Side-chain swaps in a nanobody designed against ribosomal protein uS10

The target is uS10, a protein of the small ribosomal subunit, from a Chloroflexota bacterium. The site spans strands, a helix and nearby loops, and the binder is a 122-residue nanobody (VHH).

Target sequence: MPRRSKSRAPIVQPTRRLQIVLRSVDHRVVDQACLRLTQVAERAGGVVEGPYPLPSAPSSHEGMRTHVRRLDLVDPGAELLGMLRGFDLPSGVEIELAG

Starting binder sequence: QVQLVESGGGSVQPGGSLRLSCVVSGYTSSLGSMGWFRQVPGKGLEWVSGIILEYDLTYYADSVKGRFTISQDNAKNTVYLQMNSLKPEDTAMYYCAANRRQIILTTDYDYWGKGTQVTVSS

Residues are numbered sequentially along each chain, not by an antibody scheme. The site includes target L18, L81, L84, L89, I95 and L97, among charged residues such as R16, R23, R85, E94 and E96. All structures and binding effects here are computed predictions rather than laboratory measurements. Every swap is in the binder, and each variant is made from and compared with the best design so far, initially the starting one.

1. The first variant is I52→V/Y55→R, in CDR2. Binder I52 touches target L97, while Y55 lies against target L18, L81 and L97 and hydrogen-bonds to R16. In this variant, the binder's predicted hold on the target is far weaker. No reliable binding arrangement emerges. Arginine probably suits neither the leucines nor the positive R16, though the shorter valine may contribute.

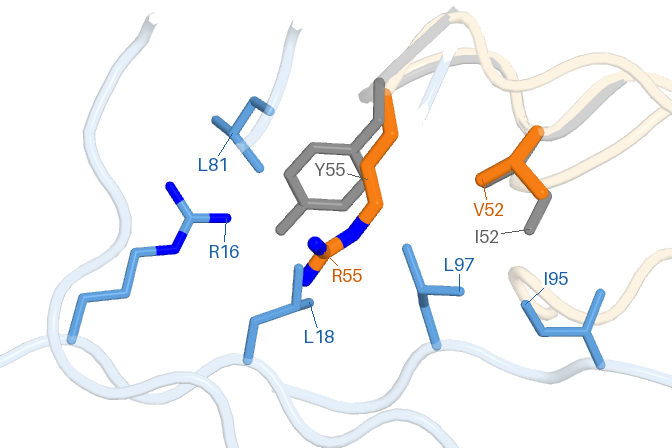
I52→V/Y55→R laid onto the earlier design's pose near target R16, L18, L81 and L97, with old side chains gray, new ones orange and target residues blue. Throughout, dashed lines are the polar contacts of just the one model drawn; the text counts only contacts that most of the models share.

2. Y55→V/D56→N changes the same tyrosine and its neighbour, whose aspartate forms a salt bridge with target R85. The pair is expected to weaken the complex greatly. The binder cannot be placed with confidence. Valine is hydrophobic but may be too short to span the target leucines, although the simultaneous loss of charge at 56 leaves the cause open.

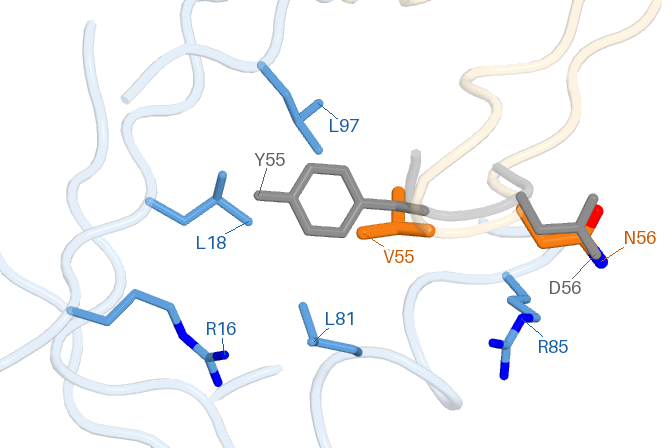
Y55→V/D56→N with target R16, L18, L81, R85 and L97.

3. L57→D replaces a CDR2 leucine that rests against L84 and R85 on the target helix. When it is introduced, the modelled complex is much weaker. Its geometry is uncertain. Although aspartate could in principle pair with R85, the likely cost of putting a charge against L84 and losing nonpolar contact appears to dominate.

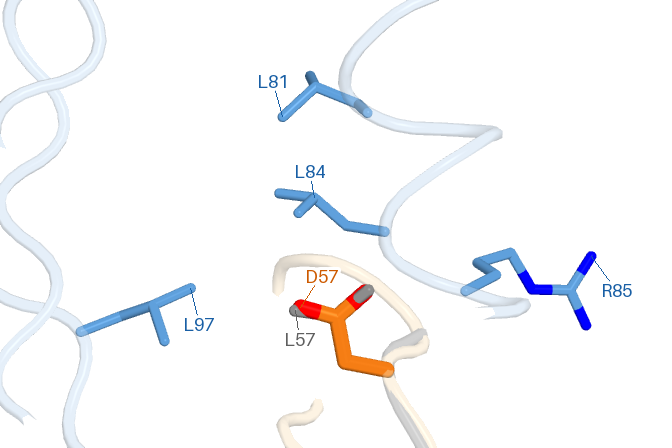
L57→D laid onto the earlier design's pose, with target L81, L84, R85 and L97.

4. Y55→S/L57→R alters both the tyrosine on the target leucines and the leucine beside target L84 and R85. With these swaps in place, the binder is predicted to bind far worse. It finds no dependable position. Serine probably leaves the leucines uncovered, and arginine would bring positive charge close to R85; either could be responsible.

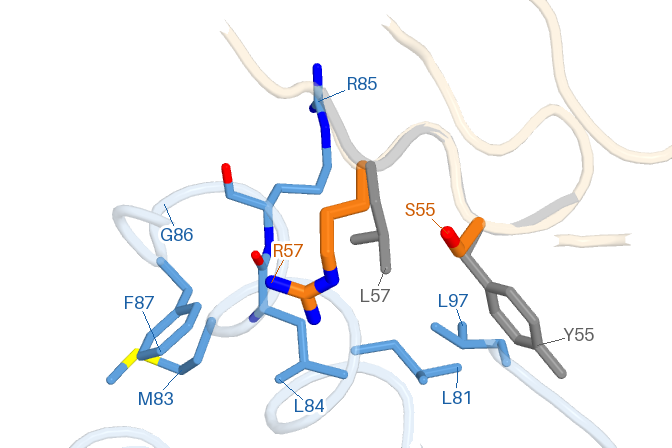
Y55→S/L57→R laid onto the earlier design's pose, with target L81, L84, R85 and L97.

5. Y55→M/I104→R pairs a swap at the tyrosine with one in CDR3, where I104 touches target I95 and hydrogen-bonds to it backbone to backbone. The variant behaves in the model as a severely compromised binder. No trustworthy complex is obtained. Methionine lacks the flat ring and hydroxyl, while arginine puts charge beside I95, so both nonpolar contacts may suffer.

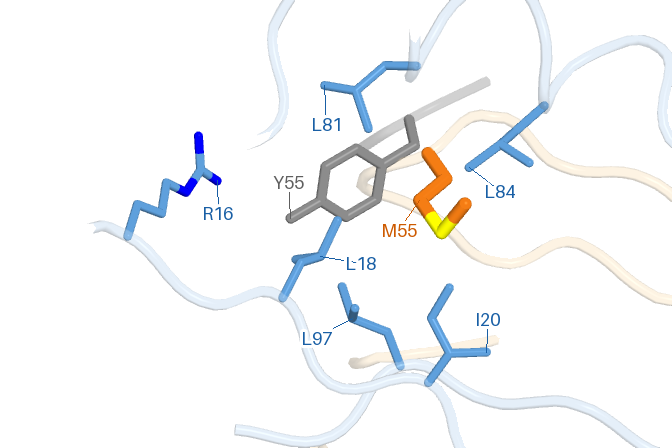
Y55→M with target R16, L18, L81 and L97.

6. Y55→S/L57→I combines serine at the position facing target L18, L81 and L97 with an isomer of the leucine that meets L84. The binder's computed hold is far weaker. Its placement is again unresolved. Since serine fares badly alongside either arginine or the much milder isoleucine, loss of the ring is the likelier cause, though it is not isolated.

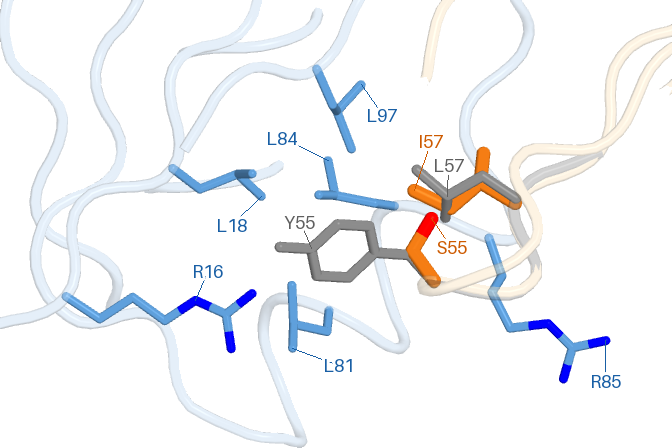
Y55→S/L57→I laid onto the earlier design's pose, with target L18, L81, L84, R85 and L97.

7. I103→E changes a CDR3 isoleucine that lies against target E96. The swap is expected to weaken the complex. The glutamate still touches E96, bringing like charges together, and that repulsion probably outweighs any relief from binder R101 no longer sitting near target R23.

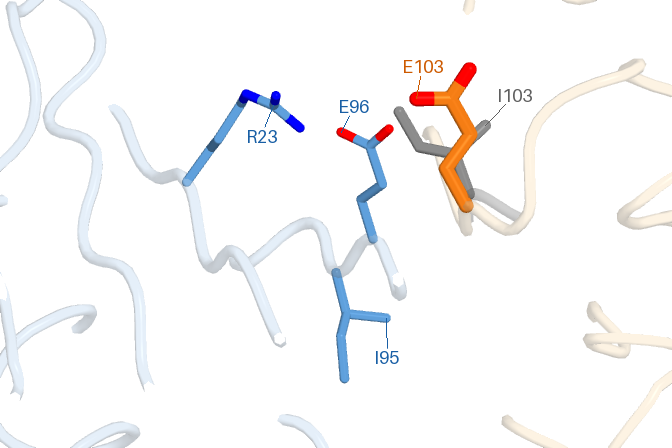
I103→E with target R23, I95 and E96.

8. I103→L/L105→I exchanges isomers at the CDR3 positions touching target E96 and E94, respectively. When the pair is introduced, the predicted complex is weaker. Both new residues keep the same partners, so the contacts do not explain the loss. Side-chain branching may matter where the loop runs along the target strand.

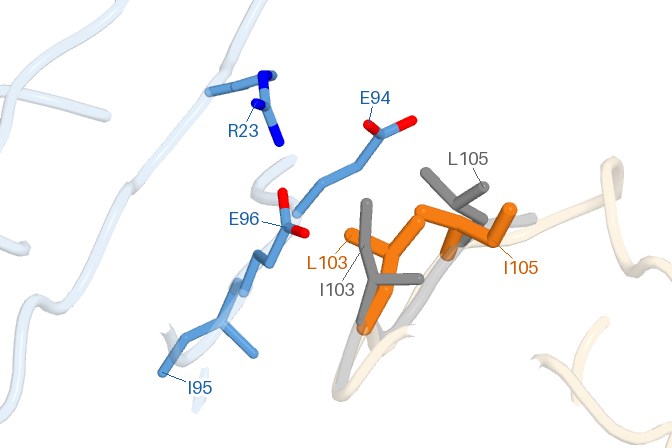
I103→L/L105→I with target R23, E94, I95 and E96.

9. E54→R/D56→M replaces CDR2 acids that form salt bridges with target R16 and R85, respectively. With these swaps, the binder is predicted to bind better, and this becomes the best design so far. R54 hydrogen-bonds to the backbone of target G99, the last residue of the chain, and M56 lies along R85. Binder Y55 also gains a hydrogen bond to the G99 backbone, and Q102 gains one to that of target L97. These backbone contacts may be worth more than the lost salt bridges, but neither swap can be credited alone.

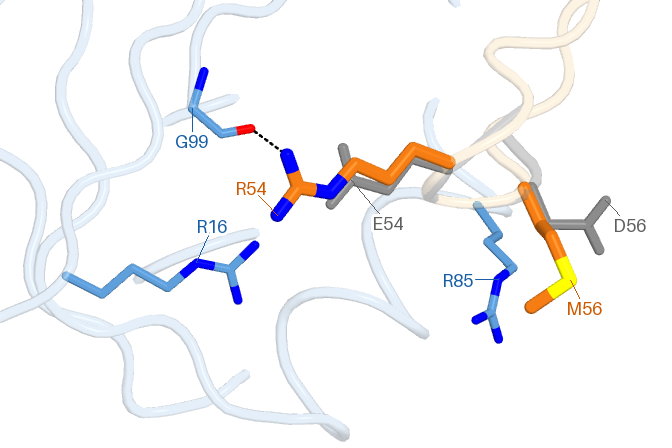
E54→R/D56→M with target R16, R85 and G99.

10. Y55→W/M56→N is built on this new design, in which Y55 covers the target leucines and hydrogen-bonds to R85 and G99, and M56 touches R85. The variant is modelled as a poorer binder. W55 retains the tyrosine's contacts and also presses against G99, while N56 touches R85 and bonds to it through the backbone. The contacts give no clear reason for the decline; the larger ring may fit less well, or methionine's nonpolar length may be missed.

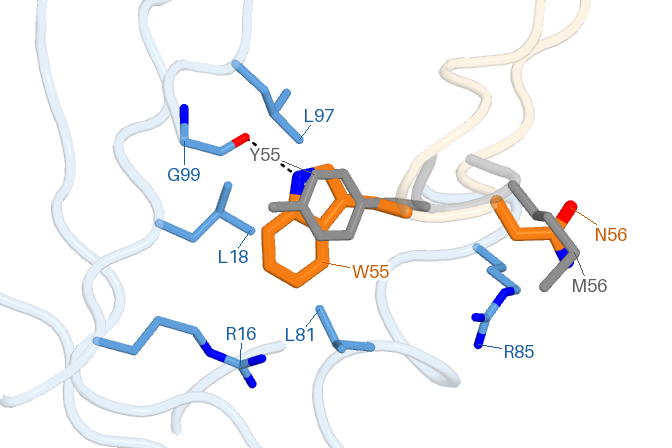
Y55→W/M56→N with target L18, L81, R85, L97 and G99.

11. R54→H/L57→R replaces the arginine bonded to target G99 and the leucine now touching target L84, R85 and L97. The binder's predicted hold is much weaker. No credible docked structure results. Histidine may not reach G99, and, as with aspartate, a charge at 57 probably suits its leucine surroundings poorly.

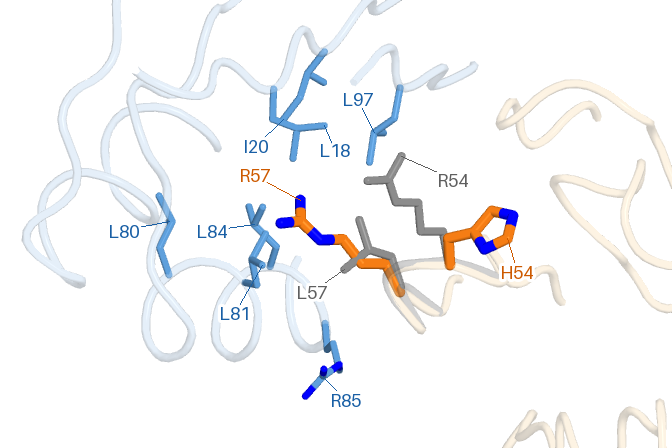
R54→H/L57→R laid onto the earlier design's pose, with target L81, L84, R85 and L97.

12. R54→E/Q102→Y restores the original glutamate in place of the arginine at target G99 and changes a CDR3 glutamine that touches target L97 and hydrogen-bonds to its backbone. The pair is expected to weaken the complex sharply. The binding mode becomes uncertain. Because E54 is compatible with a defined complex in the starting design, the bulky tyrosine or the combination is suspect, beyond any loss of the G99 bond.

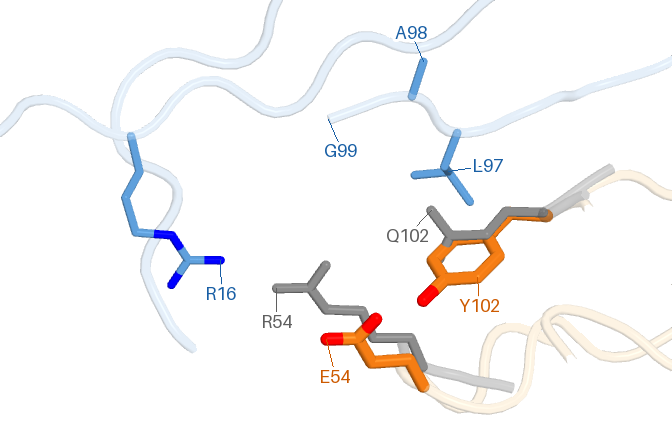
R54→E/Q102→Y with target R16, L97, A98 and G99.

13. Y55→P/I103→R alters the tyrosine on the target leucines and the isoleucine against target E96. When both are introduced, the computed complex is far weaker. P55 reaches only L97, and the hydrogen bond from binder R54 to target G99 disappears, as does the added one from Q102 to L97. R103 still touches E96 and forms a salt bridge with target E94, but approaches the positive R23. Lost leucine coverage and proline's constraint on the loop probably outweigh the new ion pair.

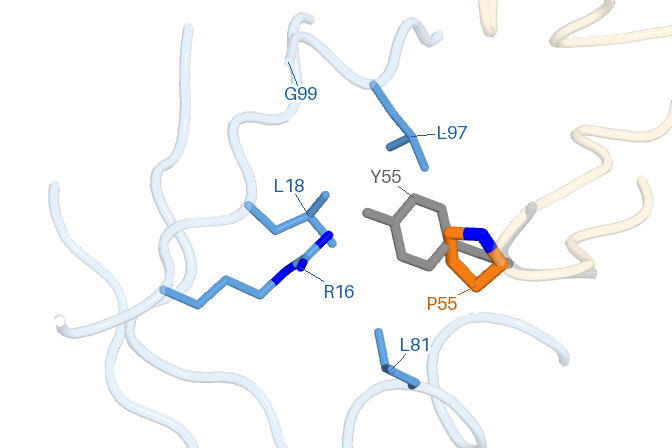
Y55→P with target R16, L18, L81, L97 and G99.

14. L105→A shortens the CDR3 residue that touches target E94. With alanine in place, the binder is predicted to bind better, and the swap is carried forward. A105 still meets E94, while binder I52 loses contact with target L97. The contacts do not account for the gain, though a large hydrophobic group may be unhelpful beside a glutamate.

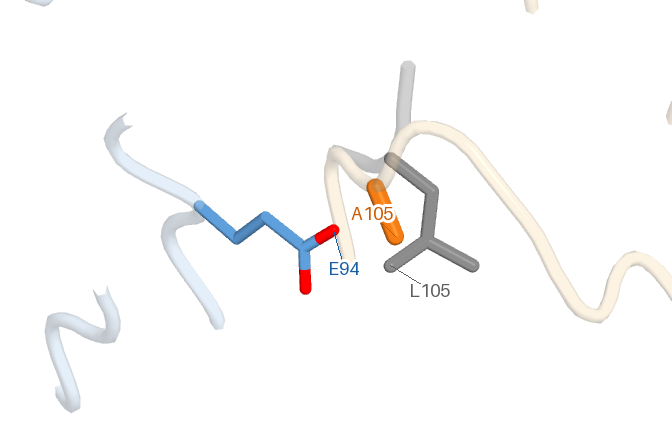
L105→A with target E94.

15. Y55→F/I103→A removes the hydroxyl of the tyrosine bonded to target G99 and trims the isoleucine on target E96. The variant behaves as a weaker binder in the prediction. F55 still covers the leucines but loses G99, and A103 still touches E96. Binder I52 regains target L97 and framework K65 meets target D88, evidently without compensating. The missing hydroxyl bond is a plausible cause, as is the reduced bulk at 103.

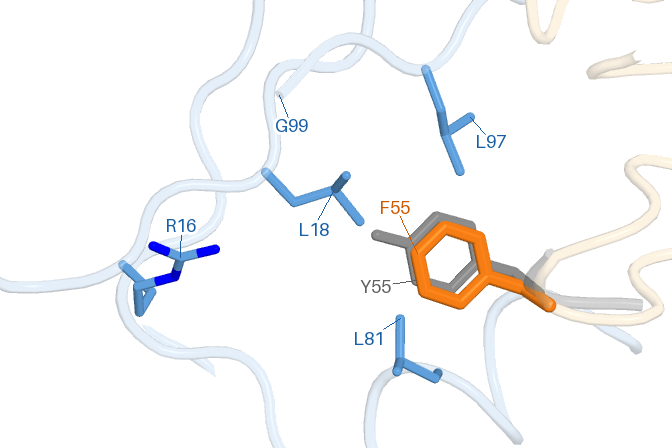
Y55→F with target L18, L81, L97 and G99.

16. Y59→Q/N99→S changes a CDR2 tyrosine lying against target L89 and I95, and a CDR3 asparagine with no lasting target contact. The binder's predicted hold is stronger, making this the best design so far. Q59 keeps contact with L89 and hydrogen-bonds to the backbone of target F87 and L89; binder S99 makes no steady contact. Binder L57 shifts from target R85 toward I95, I52 touches L97 again, and Y55 gives up its bond to R85. Glutamine's amide seems well suited to the target loop's backbone, although an indirect effect of serine cannot be excluded.

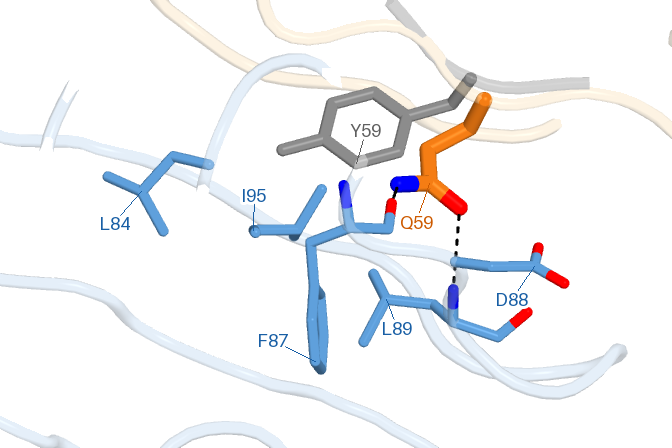
Y59→Q with target L84, F87, D88, L89 and I95.

17. Y55→A/R101→G truncates the tyrosine on the target leucines and G99, along with a CDR3 arginine that forms a salt bridge with target E96 while sitting near R23. The pair is expected to weaken the complex drastically. The model cannot settle on a bound arrangement. Losing the ring probably uncovers the leucines, and glycine both removes the salt bridge and may loosen CDR3.

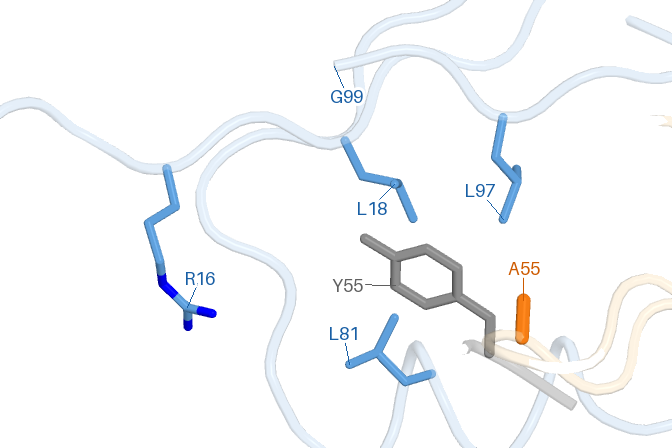
Y55→A with target R16, L18, L81, L97 and G99.

18. L57→V/R101→S shortens the leucine touching target L84, I95 and L97 and replaces the arginine paired with target E96. When these swaps are introduced, the modelled complex is weaker. V57 reaches only L84, S101 just grazes E96, and binder A105 loses target E94. Both new side chains appear too short for their partners, and their separate costs are unknown.

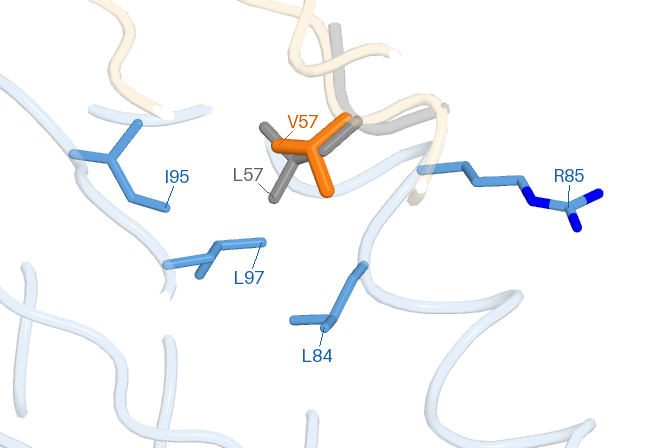
L57→V with target L84, R85, I95 and L97.

The best design overall is variant 16, carrying E54→R/D56→M/Y59→Q/N99→S/L105→A. It is predicted to bind far better than the starting design, with a confidently modelled interface.

Final binder sequence: QVQLVESGGGSVQPGGSLRLSCVVSGYTSSLGSMGWFRQVPGKGLEWVSGIILRYMLTQYADSVKGRFTISQDNAKNTVYLQMNSLKPEDTAMYYCAASRRQIIATTDYDYWGKGTQVTVSS

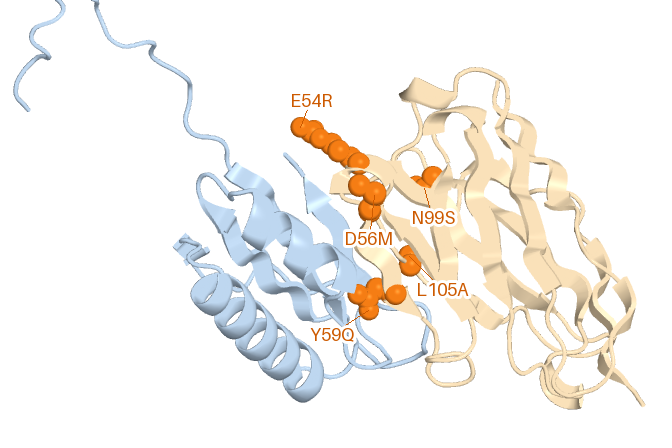
The whole final complex, with the target pale blue, the binder pale orange and side chains that differ from the start as orange spheres.

The predictions favor a binder that covers the target's hydrophobic patch and hydrogen-bonds to the backbone around it. Binder Y55 spans target L18, L81 and L97 while bonding to G99, and L57 covers L84, I95 and L97, assisted by I52. Every variant altering 55 or 57 fares worse, although only L57→D does so as a lone swap. In CDR3, Q102 and I104 pair with the target strand at L97 and I95, flanked by R101 and I103 against E96 and a small alanine at 105 against E94.

At the rim, the predictions favor glutamine at 59 for the backbone of target F87 and L89, and arginine at 54 together with methionine at 56 for G99 and R85, even though R54 sits near the positive R16. Framework D62 and K65 add polar contacts with target S91 and D88. The predictions argue against charged or shortened side chains on the hydrophobic patch, an acid at 103 beside target E96, and assuming that a salt bridge is always worth more than a backbone hydrogen bond.